The target is GTP-dependent dephospho-CoA kinase from a Nitrososphaerota archaeon.

Target sequence: MEVKNLPEKYRDFLKRPFGELITSSKPSLQEINSIIKDPSYLITVGDASSENISELGIKSNIQIIDLMERRNKRTFPNLTWNEKRSINNPPGTLSTESIILLRDLIKQKIDSLIIVDGEEDLLALPSILFAPINAHVLYGQPNEGLVIVSITESLKVKVYDILSEMGFDKNILKY

Starting binder, an 81-residue minibinder: SLMDEHRAQFERILAAARAEAKAKGLTDAQIEEVIDYMTRAFRNLVEIHDGKISREEFEQFLVRLQAVFDEEVAAKLKANQ

A model of the two together, with the target as the first chain:
């Protein structure tokens, strides 16, 4: 399994908002709709963000959750999905297989639940890279709230550079 | 060659972008940041295509490049407020 570490200078990258931060412990539909005015494609990264969005009745095209957190809580999340995929992504790393899976699911528009054995938070990076323009990537910021990232061309340039600096092959990063 | 043509056109676009950003009120430092993003976008295009970019691919890139410029200029202007 080919994996790459995130360089230390980017370790706080997902801890600082790429977009709008909702500081509520449990975001309301009104707070979400104030930021996502014309929803088209949604990716939720993390158990809390996926559950919160599902509980509000909002359909997420890609839902990314942590297998071990679910087993530890002894509950399966109340989520709806069309397809299910499982992937290994060791803690503190991003695997080549995770990037390829996300790229292919997004490009083929296959709505999926992705269950990650390991940690799922770095999967936000390939999610941003491959999501269509004006899509939204939602992820939880520990002790801060929910971040809503609106996908722009500039953001894809930035994320491509990060993934390239991590050492991933340019052919899998083609967006 | 076609790639020489693309590079020449890209350089002319950067020159125009500098002038437009300055006219919109960006500082010299902010202009260089916008130009850096646009340059990185072109470098990424060249890498992704192994230096063999068709006319159609370059034309599609120009649309995305305009979006990069507009997005970065807007962000810099908002930061000035």

All structures and binding effects here were computed, and none has been tested by experiment.

Carrying E47D, R64H and E72Y, the binder was predicted to attach far less firmly than the starting design, which served as the first baseline. Originally, the binder's E47 on helix 2 hydrogen-bonded to target Y160, while on helix 3, R64 lay against target E153 and E72 hydrogen-bonded to target S154. The edits shortened one side chain and put rings in place of the other two. The variant could not be placed reliably on the target, and the loss could not be traced to any one edit.

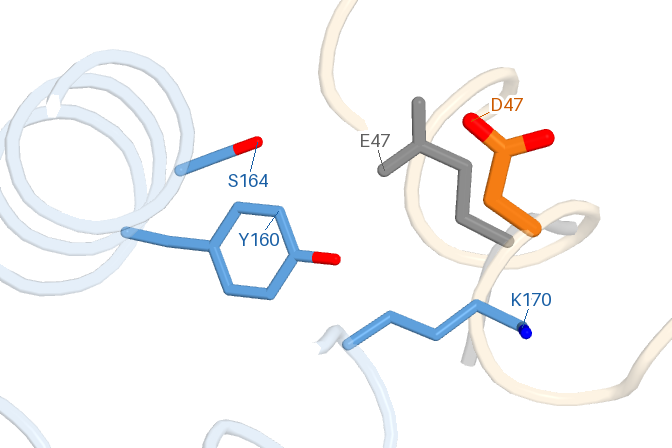
E47D near target Y160, S164 and K170, with the variant laid onto the earlier pose; in the close-ups, old side chains are gray, new ones orange and target residues blue. In every panel, a dashed line is a polar contact in that particular model; the description keeps to bonds found in a majority of the models.

In the presence of E71D, predicted binding appeared greatly diminished. The binder's E71, on helix 3, had rested against target T152, E153 and S154, hydrogen-bonding to the backbone of E153 and S154 and to the S154 side chain. D71 still touched T152 and S154 but made none of those bonds, and the binder's Y37 also lost contact with target V157. This part of the target is where a loop runs into a helix, and the exposed backbone NH groups at a helix start are good partners for a carboxylate. Aspartate has the same charge but is one carbon shorter, so it probably could not reach them.

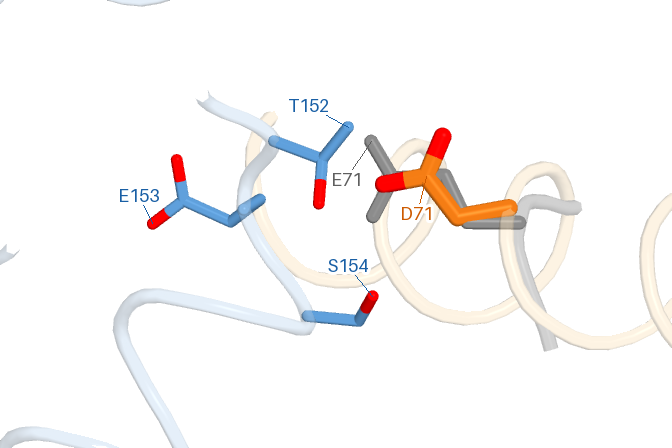
E71D with target T152, E153 and S154.

With E47P, D50W and R64I on the binder, computed affinity fell far below the baseline. These edits replaced the side chains that had hydrogen-bonded to target Y160, formed a salt bridge from the binder's loop to target K170, and touched target E153, respectively. No dependable binding position emerged. Proline can disrupt a helix, and neither tryptophan nor isoleucine is charged, so there were several possible causes.

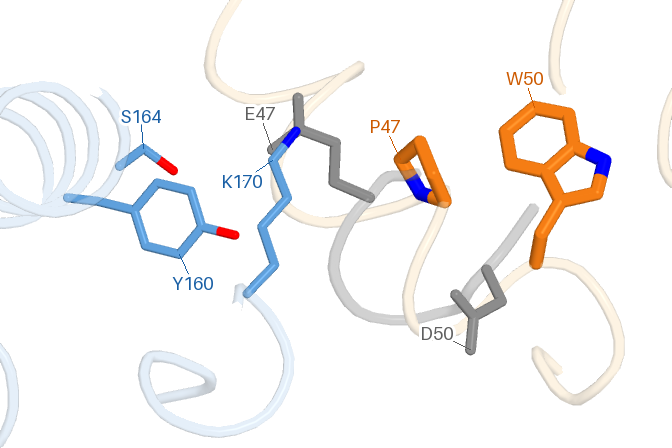
E47P and D50W with target Y160, S164 and K170.

Once E71K was introduced, binding was expected to drop sharply relative to the baseline, and the binder's placement became uncertain. Lysine is long enough, but its positive amine cannot accept hydrogen bonds from the backbone of target E153 and S154 as glutamate could. Together with the aspartate result, this suggested that position 71 needed both reach and an acceptor at the tip.

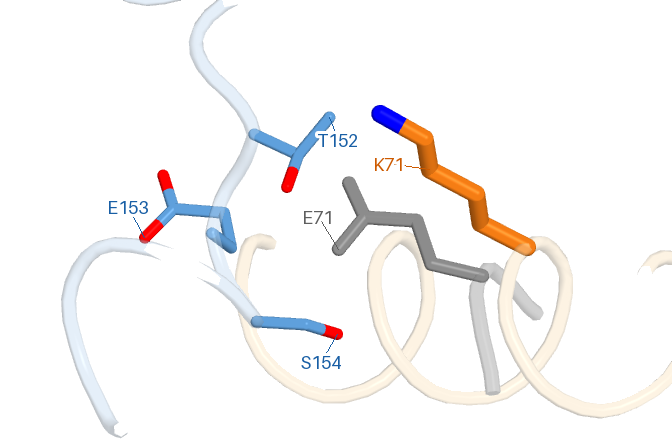
E71K near target T152, E153 and S154, with the variant laid onto the earlier pose.

Carrying A15P, Q60E and F69Y, the binder was predicted to hold the target more firmly. Position 15 is on helix 1 and the other two are on helix 3, and none had a consistent contact with the target before or after. The only contact change was that the binder's E71 stopped resting against target S154, although it kept its hydrogen bonds. The contacts therefore did not explain the gain. An indirect effect on the binder's helices was possible, but no single edit could be credited. All three were carried forward as the new baseline.

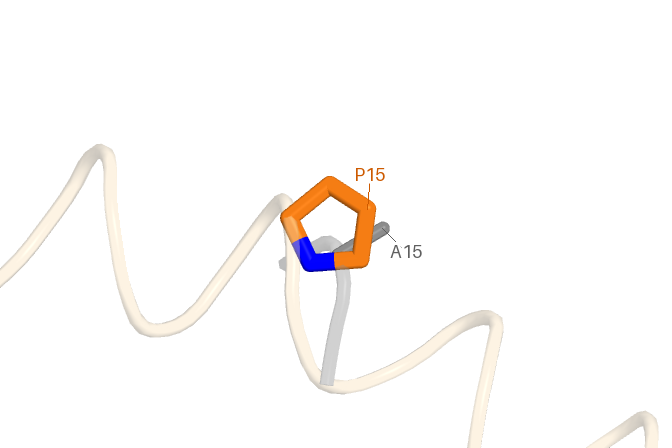
A15P, with no target residue close enough to be drawn.

In the presence of R64Q, modelled binding appeared much weaker than the baseline. The binder's R64 had simply lain against target E153, yet with glutamine there the complex had no well-defined arrangement. Arginine's long side chain and positive tip may both have suited that acidic neighbor, though the two formed no salt bridge. Because this edit came alone, it showed that a modest-looking contact could mark a sensitive position.

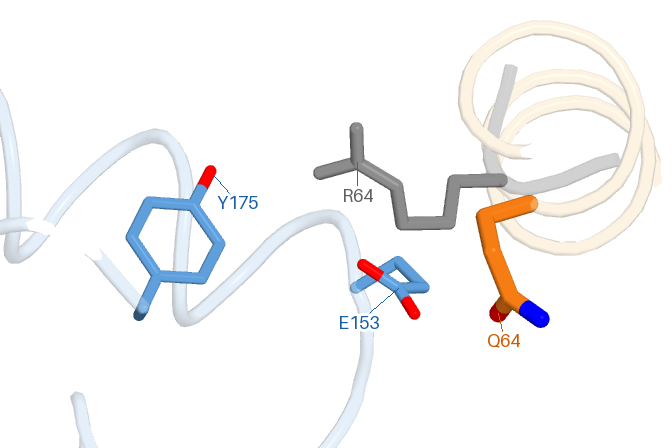
R64Q near target E153 and Y175, with the variant laid onto the earlier pose.

With R40H on the binder, predicted affinity roughly matched the baseline. R40, on helix 2, had formed a salt bridge with target D161. H40 sat against the same aspartate and hydrogen-bonded to it, so a polar partner was apparently enough here, even without arginine's full charge. The edit offered no clear gain, and the baseline kept R40.

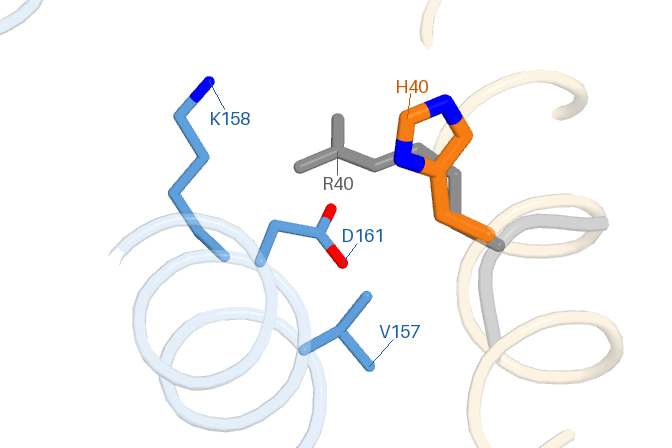
R40H with target V157, K158 and D161.

Once V68Y was made, binding was expected to decrease greatly from the baseline. The binder's V68 had nestled against target E153, one helical turn from both R64 and E71. With tyrosine, the binder found no convincing position on the target. The much larger ring may have crowded this spot and kept helix 3 from approaching closely enough for its neighbors to make their contacts.

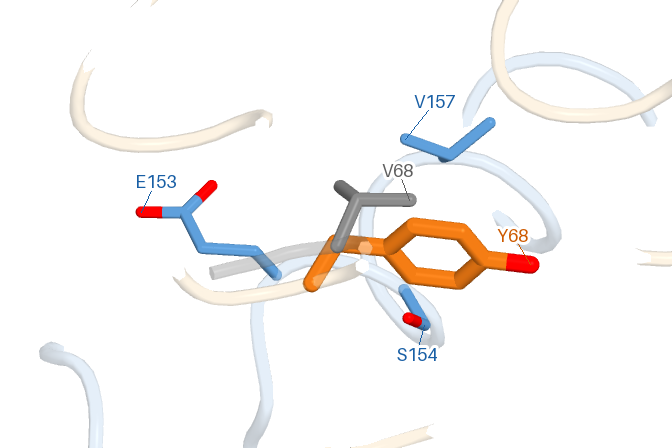
V68Y near target E153, S154 and V157, with the variant laid onto the earlier pose.

Carrying E47F, I48M and R64K, the binder was predicted to attach far more loosely, and its placement was unreliable. In the baseline, I48 on helix 2 fitted against target Y160, K174 and Y175, whose rings and aliphatic stretches suit a hydrophobic side chain. Methionine is also hydrophobic but is unbranched and more flexible, while phenylalanine could not replace E47's hydrogen bond to target Y160. Lysine preserved the charge at position 64, but with two other edits present, this was no clean test of whether it could stand in for arginine.

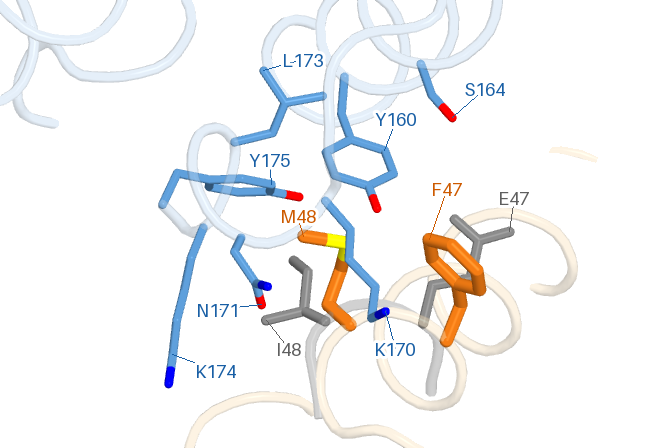
I48M and E47F near target Y160, S164, K170, K174 and Y175, with the variant laid onto the earlier pose.

In the presence of E71N, computed binding appeared diminished. The binder adopted a different pose, in which N71 hydrogen-bonded to the backbone of target L56 and G57 instead of E153 and S154. Asparagine is as short as aspartate and lacks the charge, so it probably could not hold the original site. Its bonds elsewhere did not make up for that.

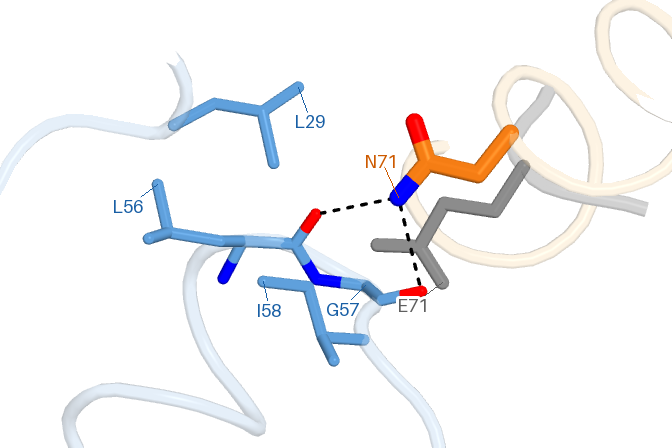
E71N with target L29, L56, G57 and I58, with the old binder laid onto the new pose.

With R40M, D50A and E71A on the binder, predicted affinity was far below the baseline, and no trustworthy complex emerged. Methionine could offer target D161 neither arginine's salt bridge nor histidine's hydrogen bond. D50 had no persistent target contact in this baseline, while alanine at 71 removed the group that bonded to target E153 and S154. The earlier single edits made E71A a likely contributor, although its share was not isolated.

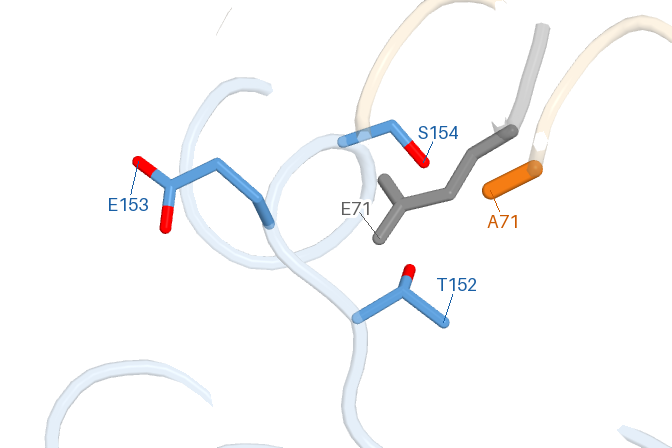
E71A with target T152, E153 and S154.

Once N44R, R64K and E72R were combined, binding was expected to fall steeply relative to the baseline. The binder's N44, on helix 2, had leaned on target Y160 and hydrogen-bonded to target D161. Arginine might seem a natural partner for that aspartate, but it needs much more room than asparagine. The design also altered the contact with target E153 and reversed the charge beside target S154. It could not be positioned with any confidence, which left the individual effects unresolved.

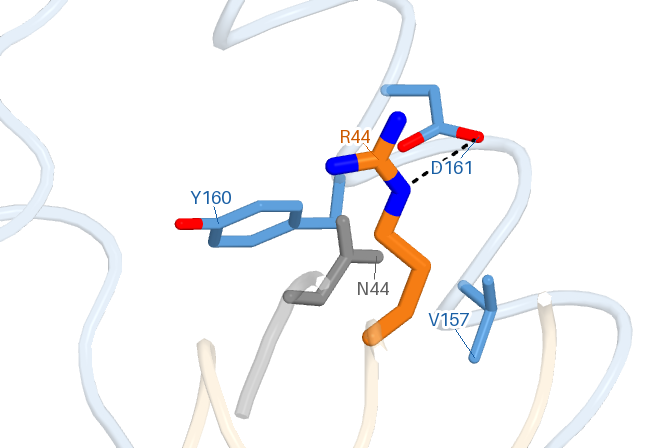
N44R with target V157, Y160 and D161.

Carrying N44Q, R64V and E72D, the binder was predicted to grip the target much less firmly, again without a settled position. N44Q and E72D kept their functional groups but changed their reach toward target D161 and S154, which can be enough to spoil a hydrogen bond. However, R64V also removed an arginine already shown to be sensitive, so the two conservative edits could not be judged separately.

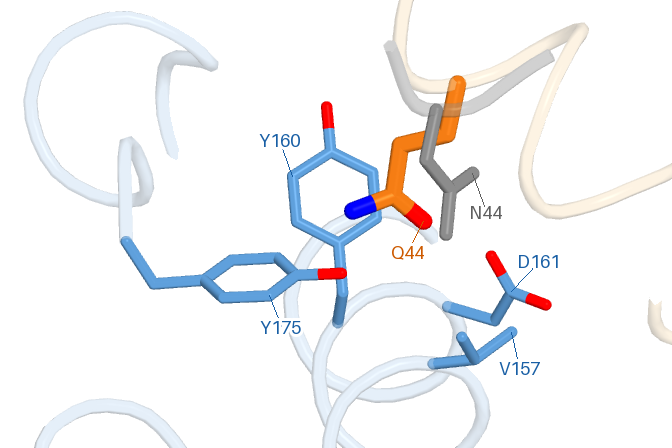
N44Q near target V157, Y160, D161 and Y175, with the variant laid onto the earlier pose.

In the presence of E47Y, D50E and R64N, modelled binding appeared severely reduced, and the binding geometry was unclear. Tyrosine put a bulky ring where glutamate had bonded to target Y160, and D50E lengthened a loop residue that had no lasting contact in this baseline. Asparagine at 64 is neutral like the glutamine tried earlier and shorter still, so losing the arginine beside target E153 might alone have been enough.

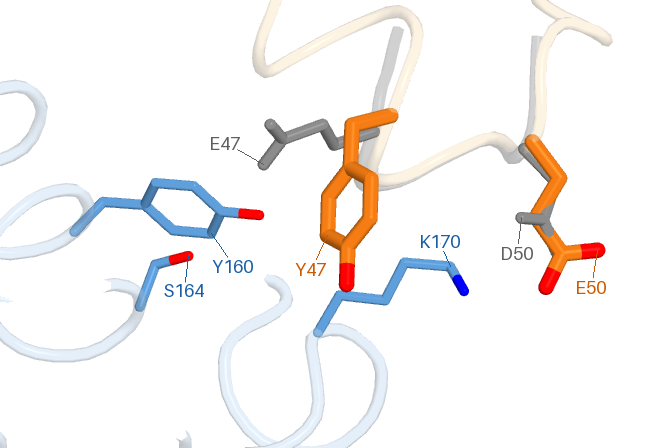
E47Y and D50E near target Y160, S164 and K170, with the variant laid onto the earlier pose.

With E47K, I48V and E72R on the binder, computed affinity decreased greatly from the baseline. Both R64 and E71 were intact, yet the binder still had no reliable placement. The glutamates that had bonded to target Y160 and S154 became positive residues, near target K170 and K158 respectively, so repulsion was plausible. Valine also offered less surface than isoleucine to target Y160, K174 and Y175. At least one of these edits was costly, but the design did not reveal which.

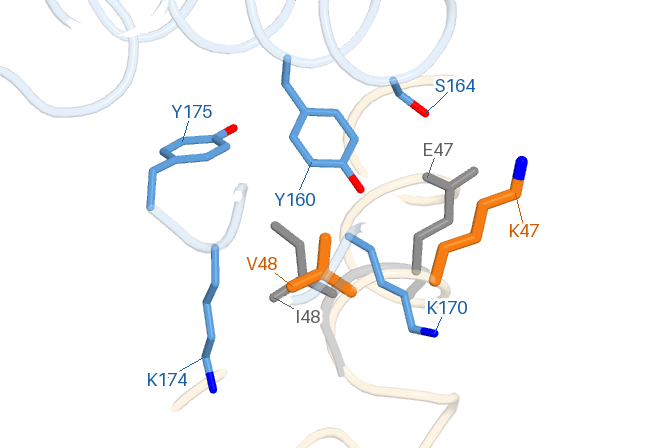
I48V and E47K near target Y160, S164, K170, K174 and Y175, with the variant laid onto the earlier pose.

Once R43V was introduced, binding was expected to decrease relative to the baseline. In this baseline, R43 on helix 2 formed a salt bridge with target D161, joining the binder's R40 and N44 around that aspartate. The short, nonpolar V43 made no regular contact with the target. Losing the charge pair was the likely cause, and the contrast with R40H suggested that it mattered to keep a polar interaction with D161.

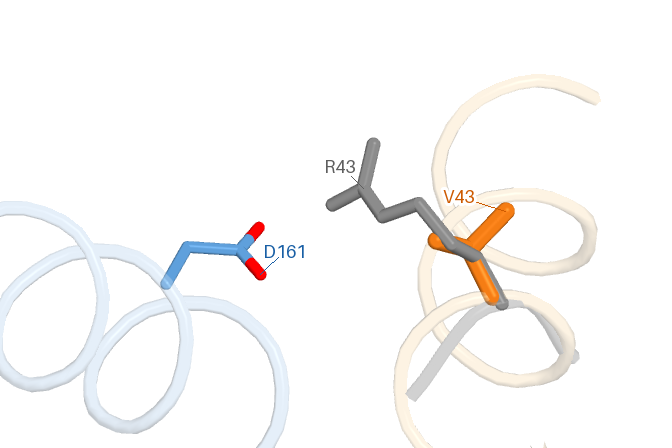
R43V with target D161.

Carrying Y37L, the binder was predicted to attach more firmly than the baseline. Y37, on helix 2, had lain against target V157 and K158. L37 kept both contacts and also touched target S154. Elsewhere on the binder, A41 came against target V157, E47 settled against target Y160, and V68 gained a backbone hydrogen bond with target S154. Leucine suits a valine and the hydrocarbon stem of a lysine, and its smaller size may have let both binder helices sit closer. This design became the baseline.

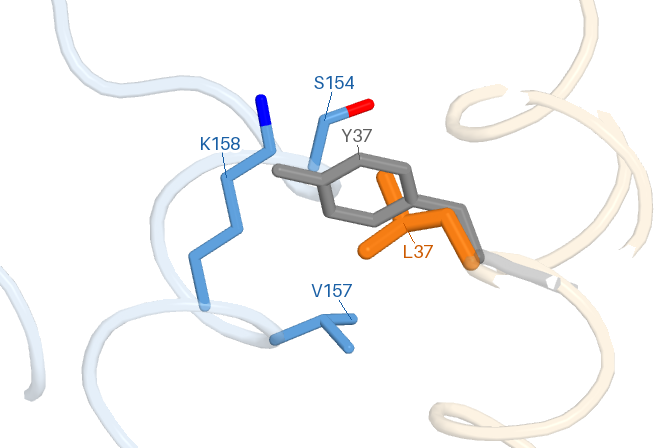
Y37L with target S154, V157 and K158.

In the presence of A41V, E47R and E71L, predicted binding appeared greatly diminished, and the binder shifted on the target. Position 41 moved from target V157 to E153, R47 formed a salt bridge with target D161 in place of glutamate's contacts with Y160 and K170, and L71 touched target N134. The binder's N44, H49 and R64 picked up contacts with target V157, K174 and I133, respectively, but L37 lost its hold on target S154, V157 and K158. Leucine could not reproduce E71's hydrogen bonds, and valine may have crowded the space alanine had filled, though neither effect was isolated. The baseline stayed as it was.

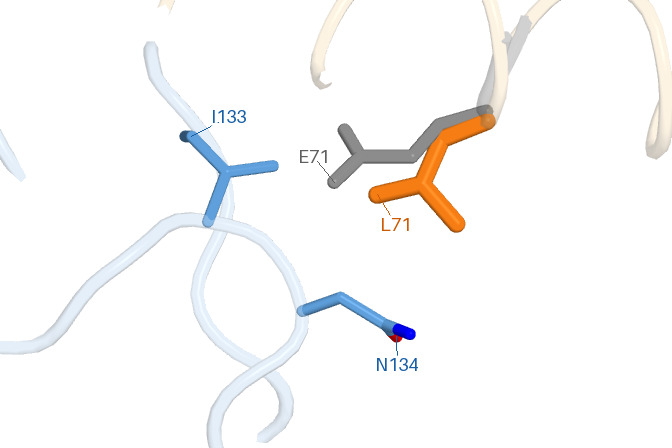
E71L with target I133 and N134, with the old binder laid onto the new pose.

The best design overall carried A15P, Y37L, Q60E and F69Y. It was predicted to bind far better than the starting design, with a confidently modelled interface that also included salt bridges from the binder's D50 to target K170 and from its E72 to target K158.

Final binder: SLMDEHRAQFERILPAARAEAKAKGLTDAQIEEVIDLMTRAFRNLVEIHDGKISREEFEEFLVRLQAVYDEEVAAKLKANQ

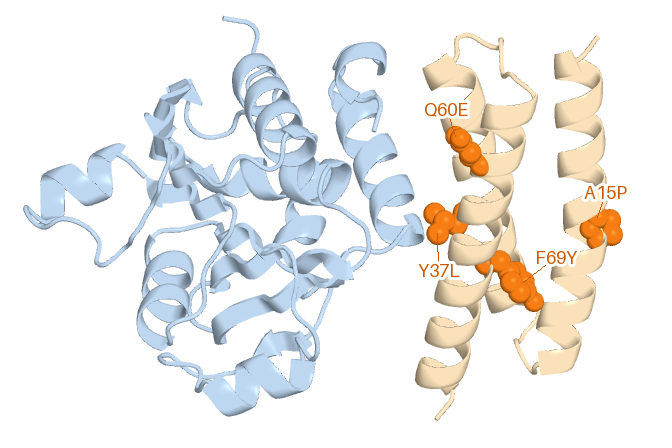
The whole final complex, with the target in pale blue, the binder in pale orange and the side chains that differ from the start as orange spheres.

For this target, the predictions favored a binder that laid helices 2 and 3 against the stretch from T152 to D161 and reached on to K170, K174 and Y175. On helix 3, they favored glutamate at 71 to bond with the start of the target helix, with arginine at 64 and a compact valine at 68 against target E153. On helix 2, they favored leucine over tyrosine at 37, against target S154, V157 and K158, and polar partners for target D161: arginine or histidine at 40, and arginine over valine at 43.

The binder's A41, N44, E47, I48, D50 and E72 completed the interface, supplying a small side chain at target V157, a hydrophobic one at target Y160 and Y175, and polar or acidic partners for target S154, K158, Y160, D161 and K170. These positions were only edited in combination, so their individual requirements were less certain. The clearest things to avoid, according to the predictions, were shortening or reversing the charge of the side chain at 71, giving up arginine at 64, putting a large ring at 68, and removing a polar partner of target D161.